Mutating a minibinder against the flavoprotein WrbA

Our target is the bacterial flavoprotein WrbA.

Target sequence: MKKLLIVYHTQGKRTGELAEAVLRGARSVEETDTTLKRAFDTTTEDLIAADGIIFGTPENFGYMSGALKDLFDRTFYLCENKVDAKPYALFVCAGNDGSGAVFNVERICTGLKLKKVCEPVVAVKLNTPEHVARCEEMGATLAAGLAYGIL

Starting minibinder: MSVEELADSFVETFKQLKKTPKDDKKRRKELKEQAKEIAKEIKKEGLPDEFVEALDNIIDFSDDGHPTIVVALAEILKKKIEEYAEKKKR

A model of the two together, with the target as the first chain:
């Protein structure tokens, strides 16, 4: 059974709401084993065991959350050459535009040789129903792609 | 037609299927057969087995899968085919 990991940080409600939408979409595909974890609770083993990974973060000060950065700091060199080609996607909650968080998460993921599968969902100022729907679609798409050998 | 053009046509077929009412069974059947024919042409390109399986799996998934997700999976496969074709030219 393929494993999908959703790893995120949230300080308020917004990023957590999108994470729950991603989980809802992914769990509509019962053939994929989907786990939702906070970045602080996530380990190198979690990343290596996952067949696909969805990252979620607020944009704080033009960058990803400290919690997600901490995950990368703790795990990058232990994961290097062990996660190559794994599909990933990203969702971001931003006050202004989210571009710093997106750029820097994707840069680290490129360094890990993870493979981007779809455009990030970036919710600026507030989560709209469209943002929630796109997150549900993101989760379902990665889960189905893993289960049916597309990813 | 190039494999890139065939992959684009494959995606477009599912976009058309997404726009087709569920009760228009004749048109939906025509689009499904079109997708199968396009996949058959793509398979002649000597793709790795996983791409061959993915083409078939998307067509099968389109029977019961959410139309938006079917299109998204087809877009992902198109991108993978394009990357494979680009590497082959190097």
């Amino acid at each position: 059974m393929k494993k999908l990991l959703i790893v995120y940080h949230t300080q308020g409600k917004r990023t957590g709401e999108l994470a729950e939408a991603v989980l809802r979409g992914a769990r509509s595909v019962e053939e994929t084993d989907t786990t939702l974890k906070r970045a602080f609770d996530t380990t190198t083993e979690d990343l290596i065991a996952a067949d696909g990974i969805i990252f979620g973060t607020p944009e704080n000060f033009g960058y990803m959350s400290g919690a997600l950065k901490d995950l990368f700091d703790r795990t990058f060199y232990l994961c290097e050459n062990k996660v190559d080609a794994k599909p990933y996607a990203l969702f971001v909650c931003a006050g202004n535009d989210g571009s710093g968080a997106v750029f820097n998460v994707e840069r680290i993921c490129t360094g890990l040789k993870l493979k981007k599968v779809c455009e990030p969902v970036v919710a600026v100022k507030l989560n709209t129903p469209e943002h929630v729907a796109r997150c549900e679609e993101m989760g379902a798409t990665l889960a189905a792609g893993l289960a049916y050998g597309i990813l | 037609m190039s494999v890139e053009e065939l992959a684009d046509s494959f995606v477009e077929t599912f976009k058309q299927l997404k726009k087709t009412p569920k009760d228009d069974k004749k048109r939906r059947k025509e689009l499904k057969e079109q997708a199968k024919e396009i996949a058959k042409e793509i398979k002649k390109e000597g793709l790795p087995d996983e791409f061959v399986e993915a083409l078939d799996n998307i067509i099968d998934f389109s029977d019961d899968g959410h139309p938006t997700i079917v299109v998204a999976l087809a877009e992902i496969l198109k991108k993978k085919i394009e990357e494979y074709a680009e590497k082959k030219k190097r």

All the structures we discuss are models, and the effects on binding are computed estimates that no experiment has tested.

We begin with Asn57Thr + Leu73Phe in the binder, and predicted binding is much weaker. Asn57, in the binder's third helix, lies against the target's Tyr148 and hydrogen bonds to its backbone. Threonine keeps the packing but loses the bond. In the fourth helix, Leu73 touches the target's Ala144 and Ile150, and phenylalanine adds Thr141 and Gly145. A short, branched threonine may fit poorly, or the rigid ring may crowd the target's helix, but we cannot separate the two. The starting design remains the parent sequence, the best so far, against which we judge each step.

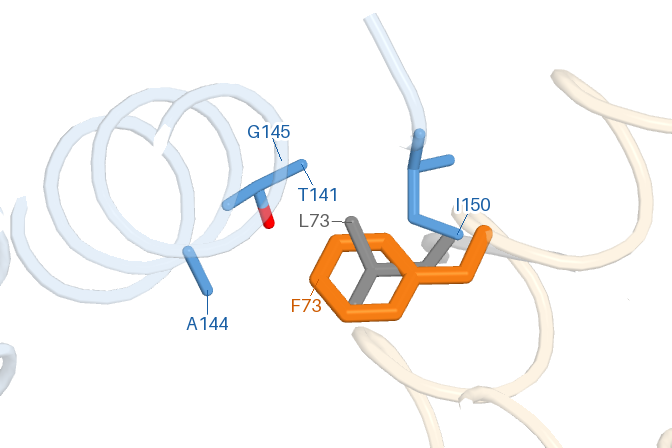
Leu73Phe beside the target's Thr141, Ala144, Gly145 and Ile150, with the old side chain in gray, the new one in orange and target residues in blue. In every panel, a dashed line is a polar contact in that particular model; some don't hold up in repeat predictions, and the text doesn't count them.

Step two is Lys79Glu, which is predicted to destabilize the complex. This reverses a charge on the binder's fourth helix, where neither side chain makes a lasting contact with the target. Nearby, the binder's Ile69 and Leu73 lose their contacts with the target's Glu137 and Ala144, respectively, while its Phe61 picks up Ala144. Any effect seems indirect, and the contacts offer no clear cause. We keep the lysine.

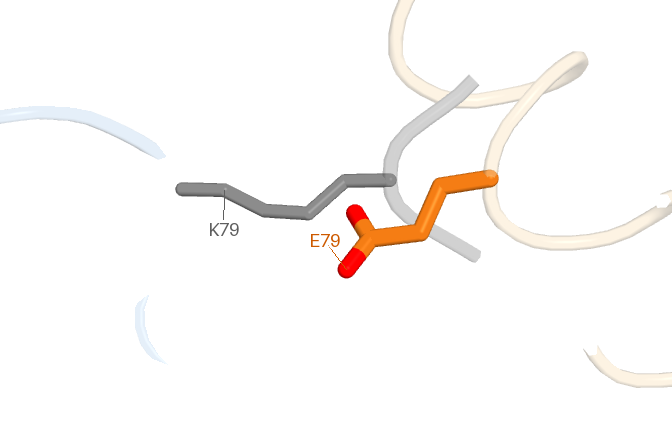
Lys79Glu, with no target residue near enough to be drawn.

Next comes Ala72Gln, predicted to be neutral. Alanine, also on the fourth helix, only grazes the target's Thr141, whereas glutamine reaches it with a hydrogen bond. Meanwhile the binder's Thr68 stops resting on the target's Glu137. The changes may offset each other, or the new bond may be worth little more than the bonds to water it replaces. The parent sequence stays as it is.

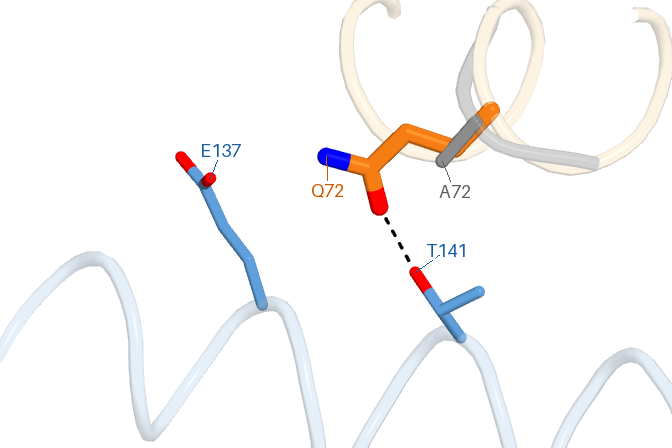
Ala72Gln with the target's Glu137 and Thr141.

With Ile69Val, predicted affinity rises. Isoleucine, early in the fourth helix, sits against the target's Glu137 and Ala140. Valine, one carbon smaller, holds both contacts and adds Thr141, and the binder's Phe61 now reaches the target's Ala144. A plausible reading is that a smaller hydrophobic side chain lets the helices settle together more snugly. Val69 enters the parent sequence.

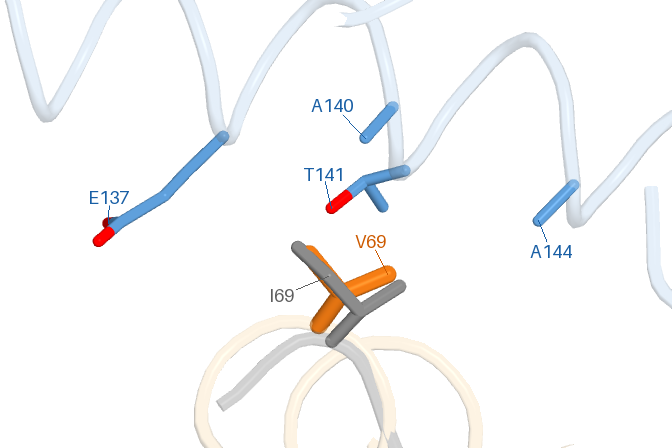
Ile69Val among the target's Glu137, Ala140, Thr141 and Ala144.

Step five, Glu83Asp, leaves predicted binding about the same. Farther along the fourth helix, glutamate forms a salt bridge with Lys115 in a target loop. Aspartate has the same charge but a shorter reach, and makes no persistent contact. We can infer that this bridge contributes little, as is common for ion pairs exposed to water. Glu83 is retained.

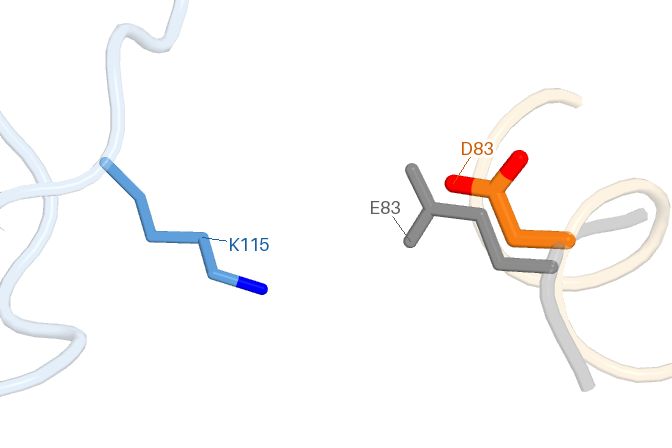
Glu83Asp and the target's Lys115.

Now we take Phe61Tyr + His66Arg, and the pair is predicted to stabilize the complex. At position 61 in the third helix, tyrosine lies against the target's Ala144 and Tyr148 just as phenylalanine does. In the binder loop that follows, histidine scarcely reaches the target's Glu137, but arginine packs against it and forms salt bridges to both Glu136 and Glu137. The binder's Thr68 also gains a hydrogen bond to Glu137. A long, positive side chain is a natural partner for two neighboring carboxylates, though this step cannot divide the credit between the mutations. Both are carried forward.

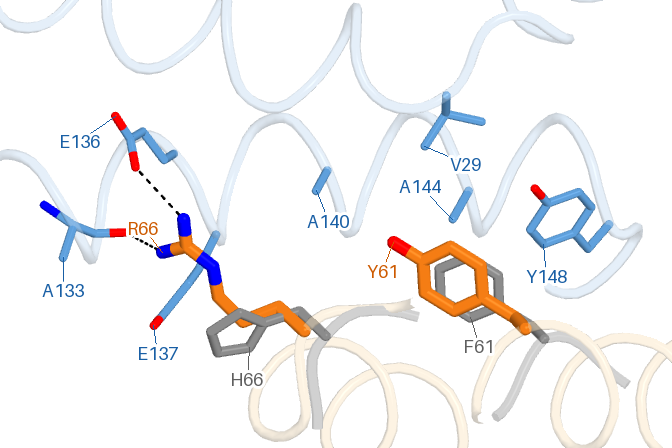
Phe61Tyr + His66Arg with target residues including Glu136, Glu137, Ala144 and Tyr148.

For Thr68Ser, there is no appreciable predicted change. At the start of the fourth helix, threonine both hydrogen bonds to the target's Glu137 and leans on it. Serine keeps the hydroxyl and the bond while giving up the packing, which suggests that the methyl group is dispensable. We stay with threonine.

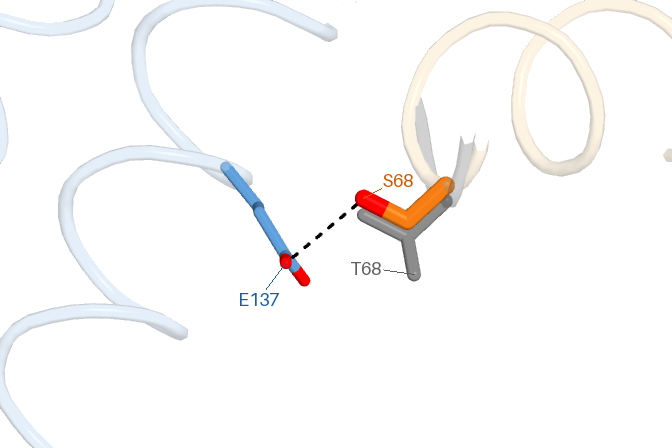
Thr68Ser next to the target's Glu137.

In step eight, Asn57Val gives a predicted loss. Valine still touches the target's Tyr148, but its side chain cannot hydrogen bond to that residue's backbone. Three other binder contacts fade: Ala54 with the target's Ile150, Tyr61 with Ala144, and Leu73 with Thr141. Like the threonine we saw earlier, valine branches right next to the backbone, so this shape may seat the third helix poorly. The missing bond need not be the cause. The mutation is dropped.

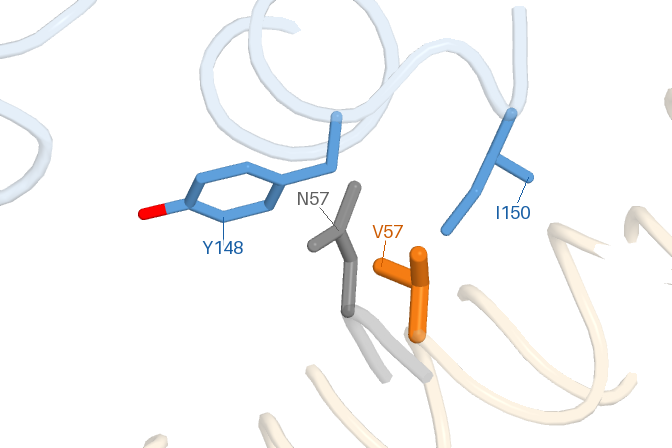
Asn57Val near the target's Tyr148 and Ile150.

We turn to Leu73Met + Ile76Leu, and predicted affinity falls. Both positions belong to the hydrophobic face of the fourth helix. Methionine keeps the target's Ala144 and Ile150 and trades Thr141 for Tyr148. At position 76, isoleucine touches the target's Val117, Ile150 and Leu151, while leucine misses Ile150, as does the binder's Ala54 now. Looser packing around Ile150 could explain the result, which would mean that shape matters even among similarly greasy side chains. Neither mutation is tested alone, and neither is kept.

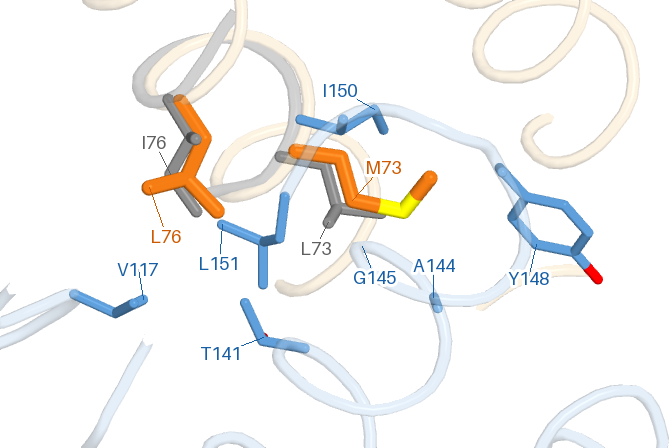
Leu73Met + Ile76Leu with target residues including Val117, Ala144, Tyr148, Ile150 and Leu151.

Step ten, Asn57His, is predicted to be beneficial. Histidine packs against the target's Tyr148 without asparagine's backbone hydrogen bond, so that bond is evidently not required. The surroundings shift as well. The binder's Leu73 gains Tyr148 and its Leu77 gains the target's Ile150, while its Ala54 and Ile58 leave Ile150 and its Tyr61 leaves Ala144. The binder's Lys80 also comes near the target's Lys115, a like charge. With such mixed changes the cause is uncertain, but a flat, polar side chain of moderate size may sit well against the tyrosine ring. His57 joins the parent sequence.

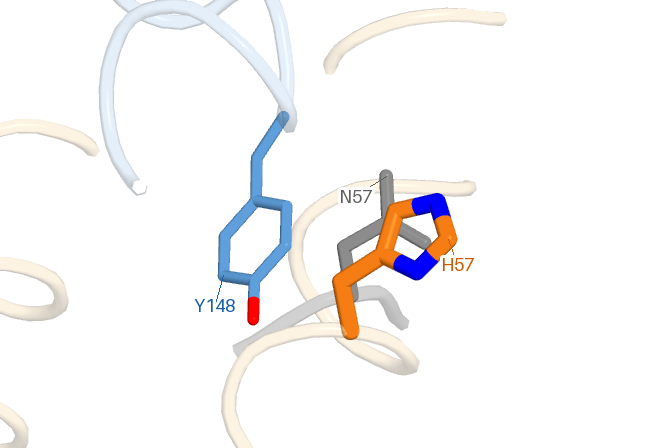
Asn57His against the target's Tyr148.

At the same position, His57Tyr is predicted to be strongly deleterious. Tyrosine touches the target's Ile150 as well as Tyr148, and the binder's Ile58 and Leu73 also gain Ile150. However, the binder's Tyr61 and Leu73 both lose Tyr148, and its Arg66 loses a hydrogen bond it has been making to the backbone of the target's Ala133. The larger ring probably displaces its neighbors from Tyr148, at a cost the new contacts do not repay. Histidine stays.

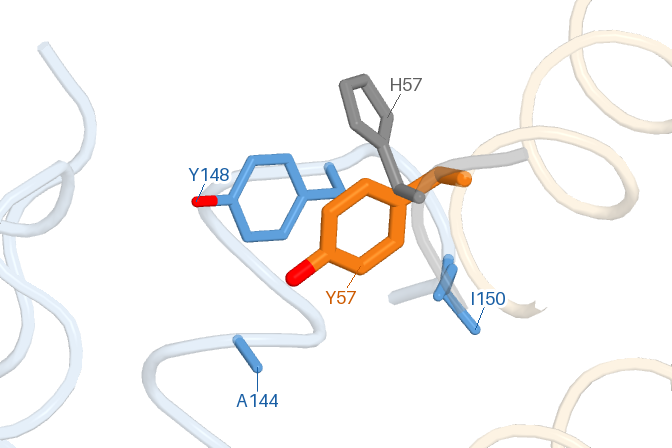
His57Tyr with the target's Ala144, Tyr148 and Ile150.

Ala54Leu brings a large predicted loss. Alanine, a turn earlier in the third helix, only brushes the target's Tyr148 and Ile150, while leucine presses on Gly149 and Ile150. Some contacts appear elsewhere, including the binder's Ile58 with Ile150. But the binder's Leu73 loses Tyr148, Leu77 loses Ile150, and Arg66 loses its bond to the target's Ala133. The added bulk may act as a wedge, shifting the target's tail away from the fourth helix. We keep the alanine.

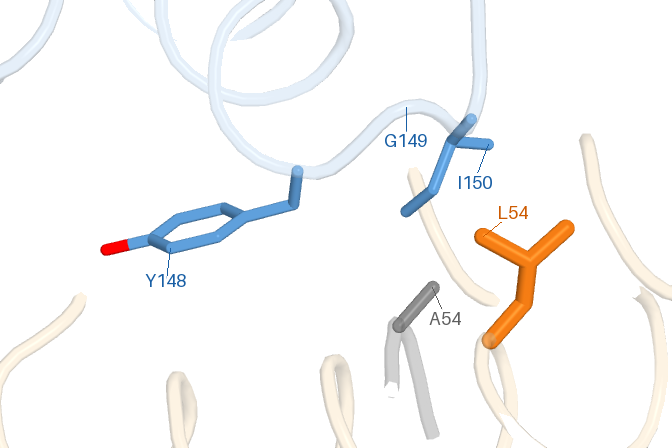
Ala54Leu beside the target's Tyr148, Gly149 and Ile150.

In step thirteen we have Ile58His + Lys80Arg, and predicted binding is weaker. Histidine in the third helix packs against the target's Ile150, which isoleucine hardly touches. Arginine in the fourth keeps lysine's contact with Ile150, adds Leu151, hydrogen bonds to the backbone of Gly149 and Ile150, and avoids the close approach to the target's Lys115. The binder's His57 even gains a backbone bond to the target's Tyr148. Against this, the binder's Leu73 loses Tyr148 and Arg66 loses its bond to the target's Ala133. Placing polar histidine in a hydrophobic spot may be costly, but the contacts do not settle which mutation is responsible. Both are set aside.

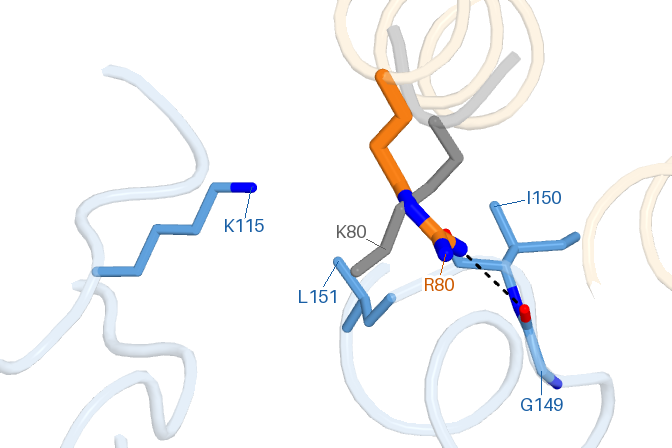
Lys80Arg with the target's Lys115, Gly149, Ile150 and Leu151.

His57Gln is predicted to be neutral. Glutamine rests on the target's Tyr148 as histidine does, and nothing else shifts. Its amide is also flat, polar and similar in reach, which suggests that size and shape matter more here than an aromatic ring. The parent sequence keeps histidine.

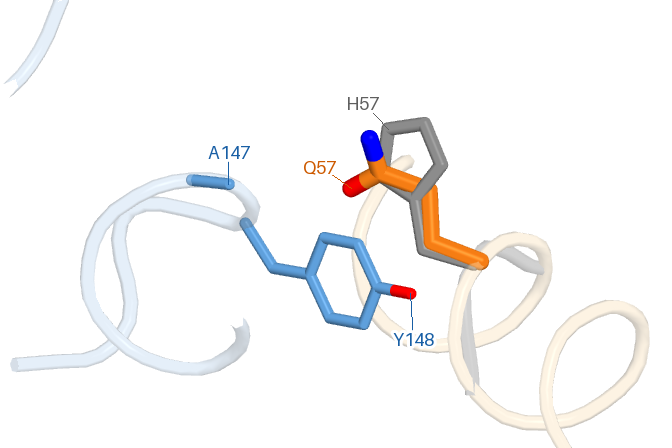
His57Gln near the target's Ala147 and Tyr148.

With Asp49Gln + Tyr61Phe, predicted affinity holds roughly steady. Position 49, early in the third helix, has no stable target contact either way. Phenylalanine at 61 only skims the target's Tyr148, where tyrosine packs against it. The binder's Arg66 lets go of the target's Ala133 and Glu136 and hydrogen bonds to Ser28 instead. Tolerance of phenylalanine hints that Arg66 supplies the predicted gain in step six, although the accompanying mutation prevents a clean test. We adopt neither change.

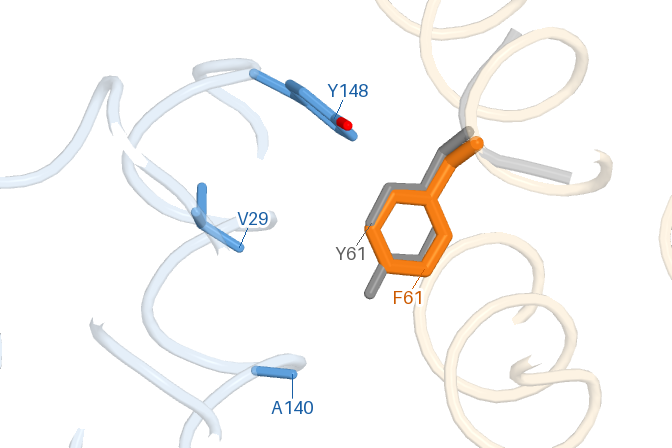
Tyr61Phe with the target's Val29, Ala140 and Tyr148.

The best design overall is therefore the one from step ten, carrying Asn57His + Phe61Tyr + His66Arg + Ile69Val. Its interface is modeled with confidence, and its predicted binding is much stronger than that of the starting design.

Final minibinder: MSVEELADSFVETFKQLKKTPKDDKKRRKELKEQAKEIAKEIKKEGLPDEFVEALDHIIDYSDDGRPTVVVALAEILKKKIEEYAEKKKR

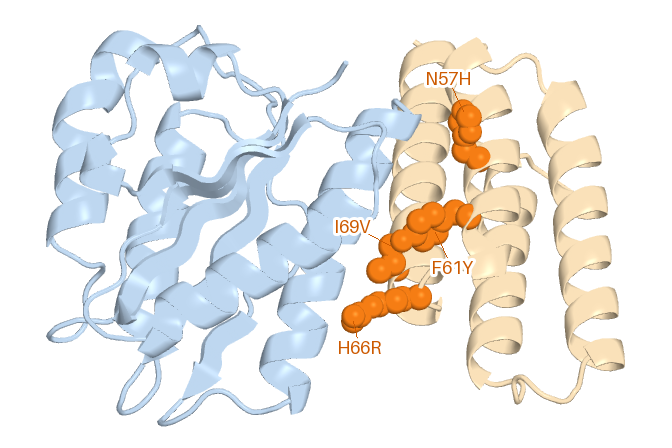
The whole final complex, with the target in pale blue, the binder in pale orange and the side chains that differ from the start as orange spheres.

So what does WrbA want from a binder? The predictions favor a closely fitted hydrophobic face along the target's last helix and tail: a compact valine at binder position 69 against Ala140 and Thr141, Leu73 against Ala144 and Tyr148, and Ile76 and Leu77 against Ile150. Around the target's Tyr148, they favor histidine or glutamine at binder position 57, with either aromatic residue tolerated at 61. For the target's Glu136 and Glu137, they point to arginine at binder position 66, with threonine or serine at 68.

They disfavor extra bulk at binder position 54, valine or tyrosine at 57, glutamate at 79, and the paired replacements tried at 73 and 76 and at 58 and 80. A hydrogen bond from position 72 or a salt bridge from 83 makes little predicted difference. Above all, the models favor preserving the fit around the target's Tyr148 and Ile150 over simply adding contacts.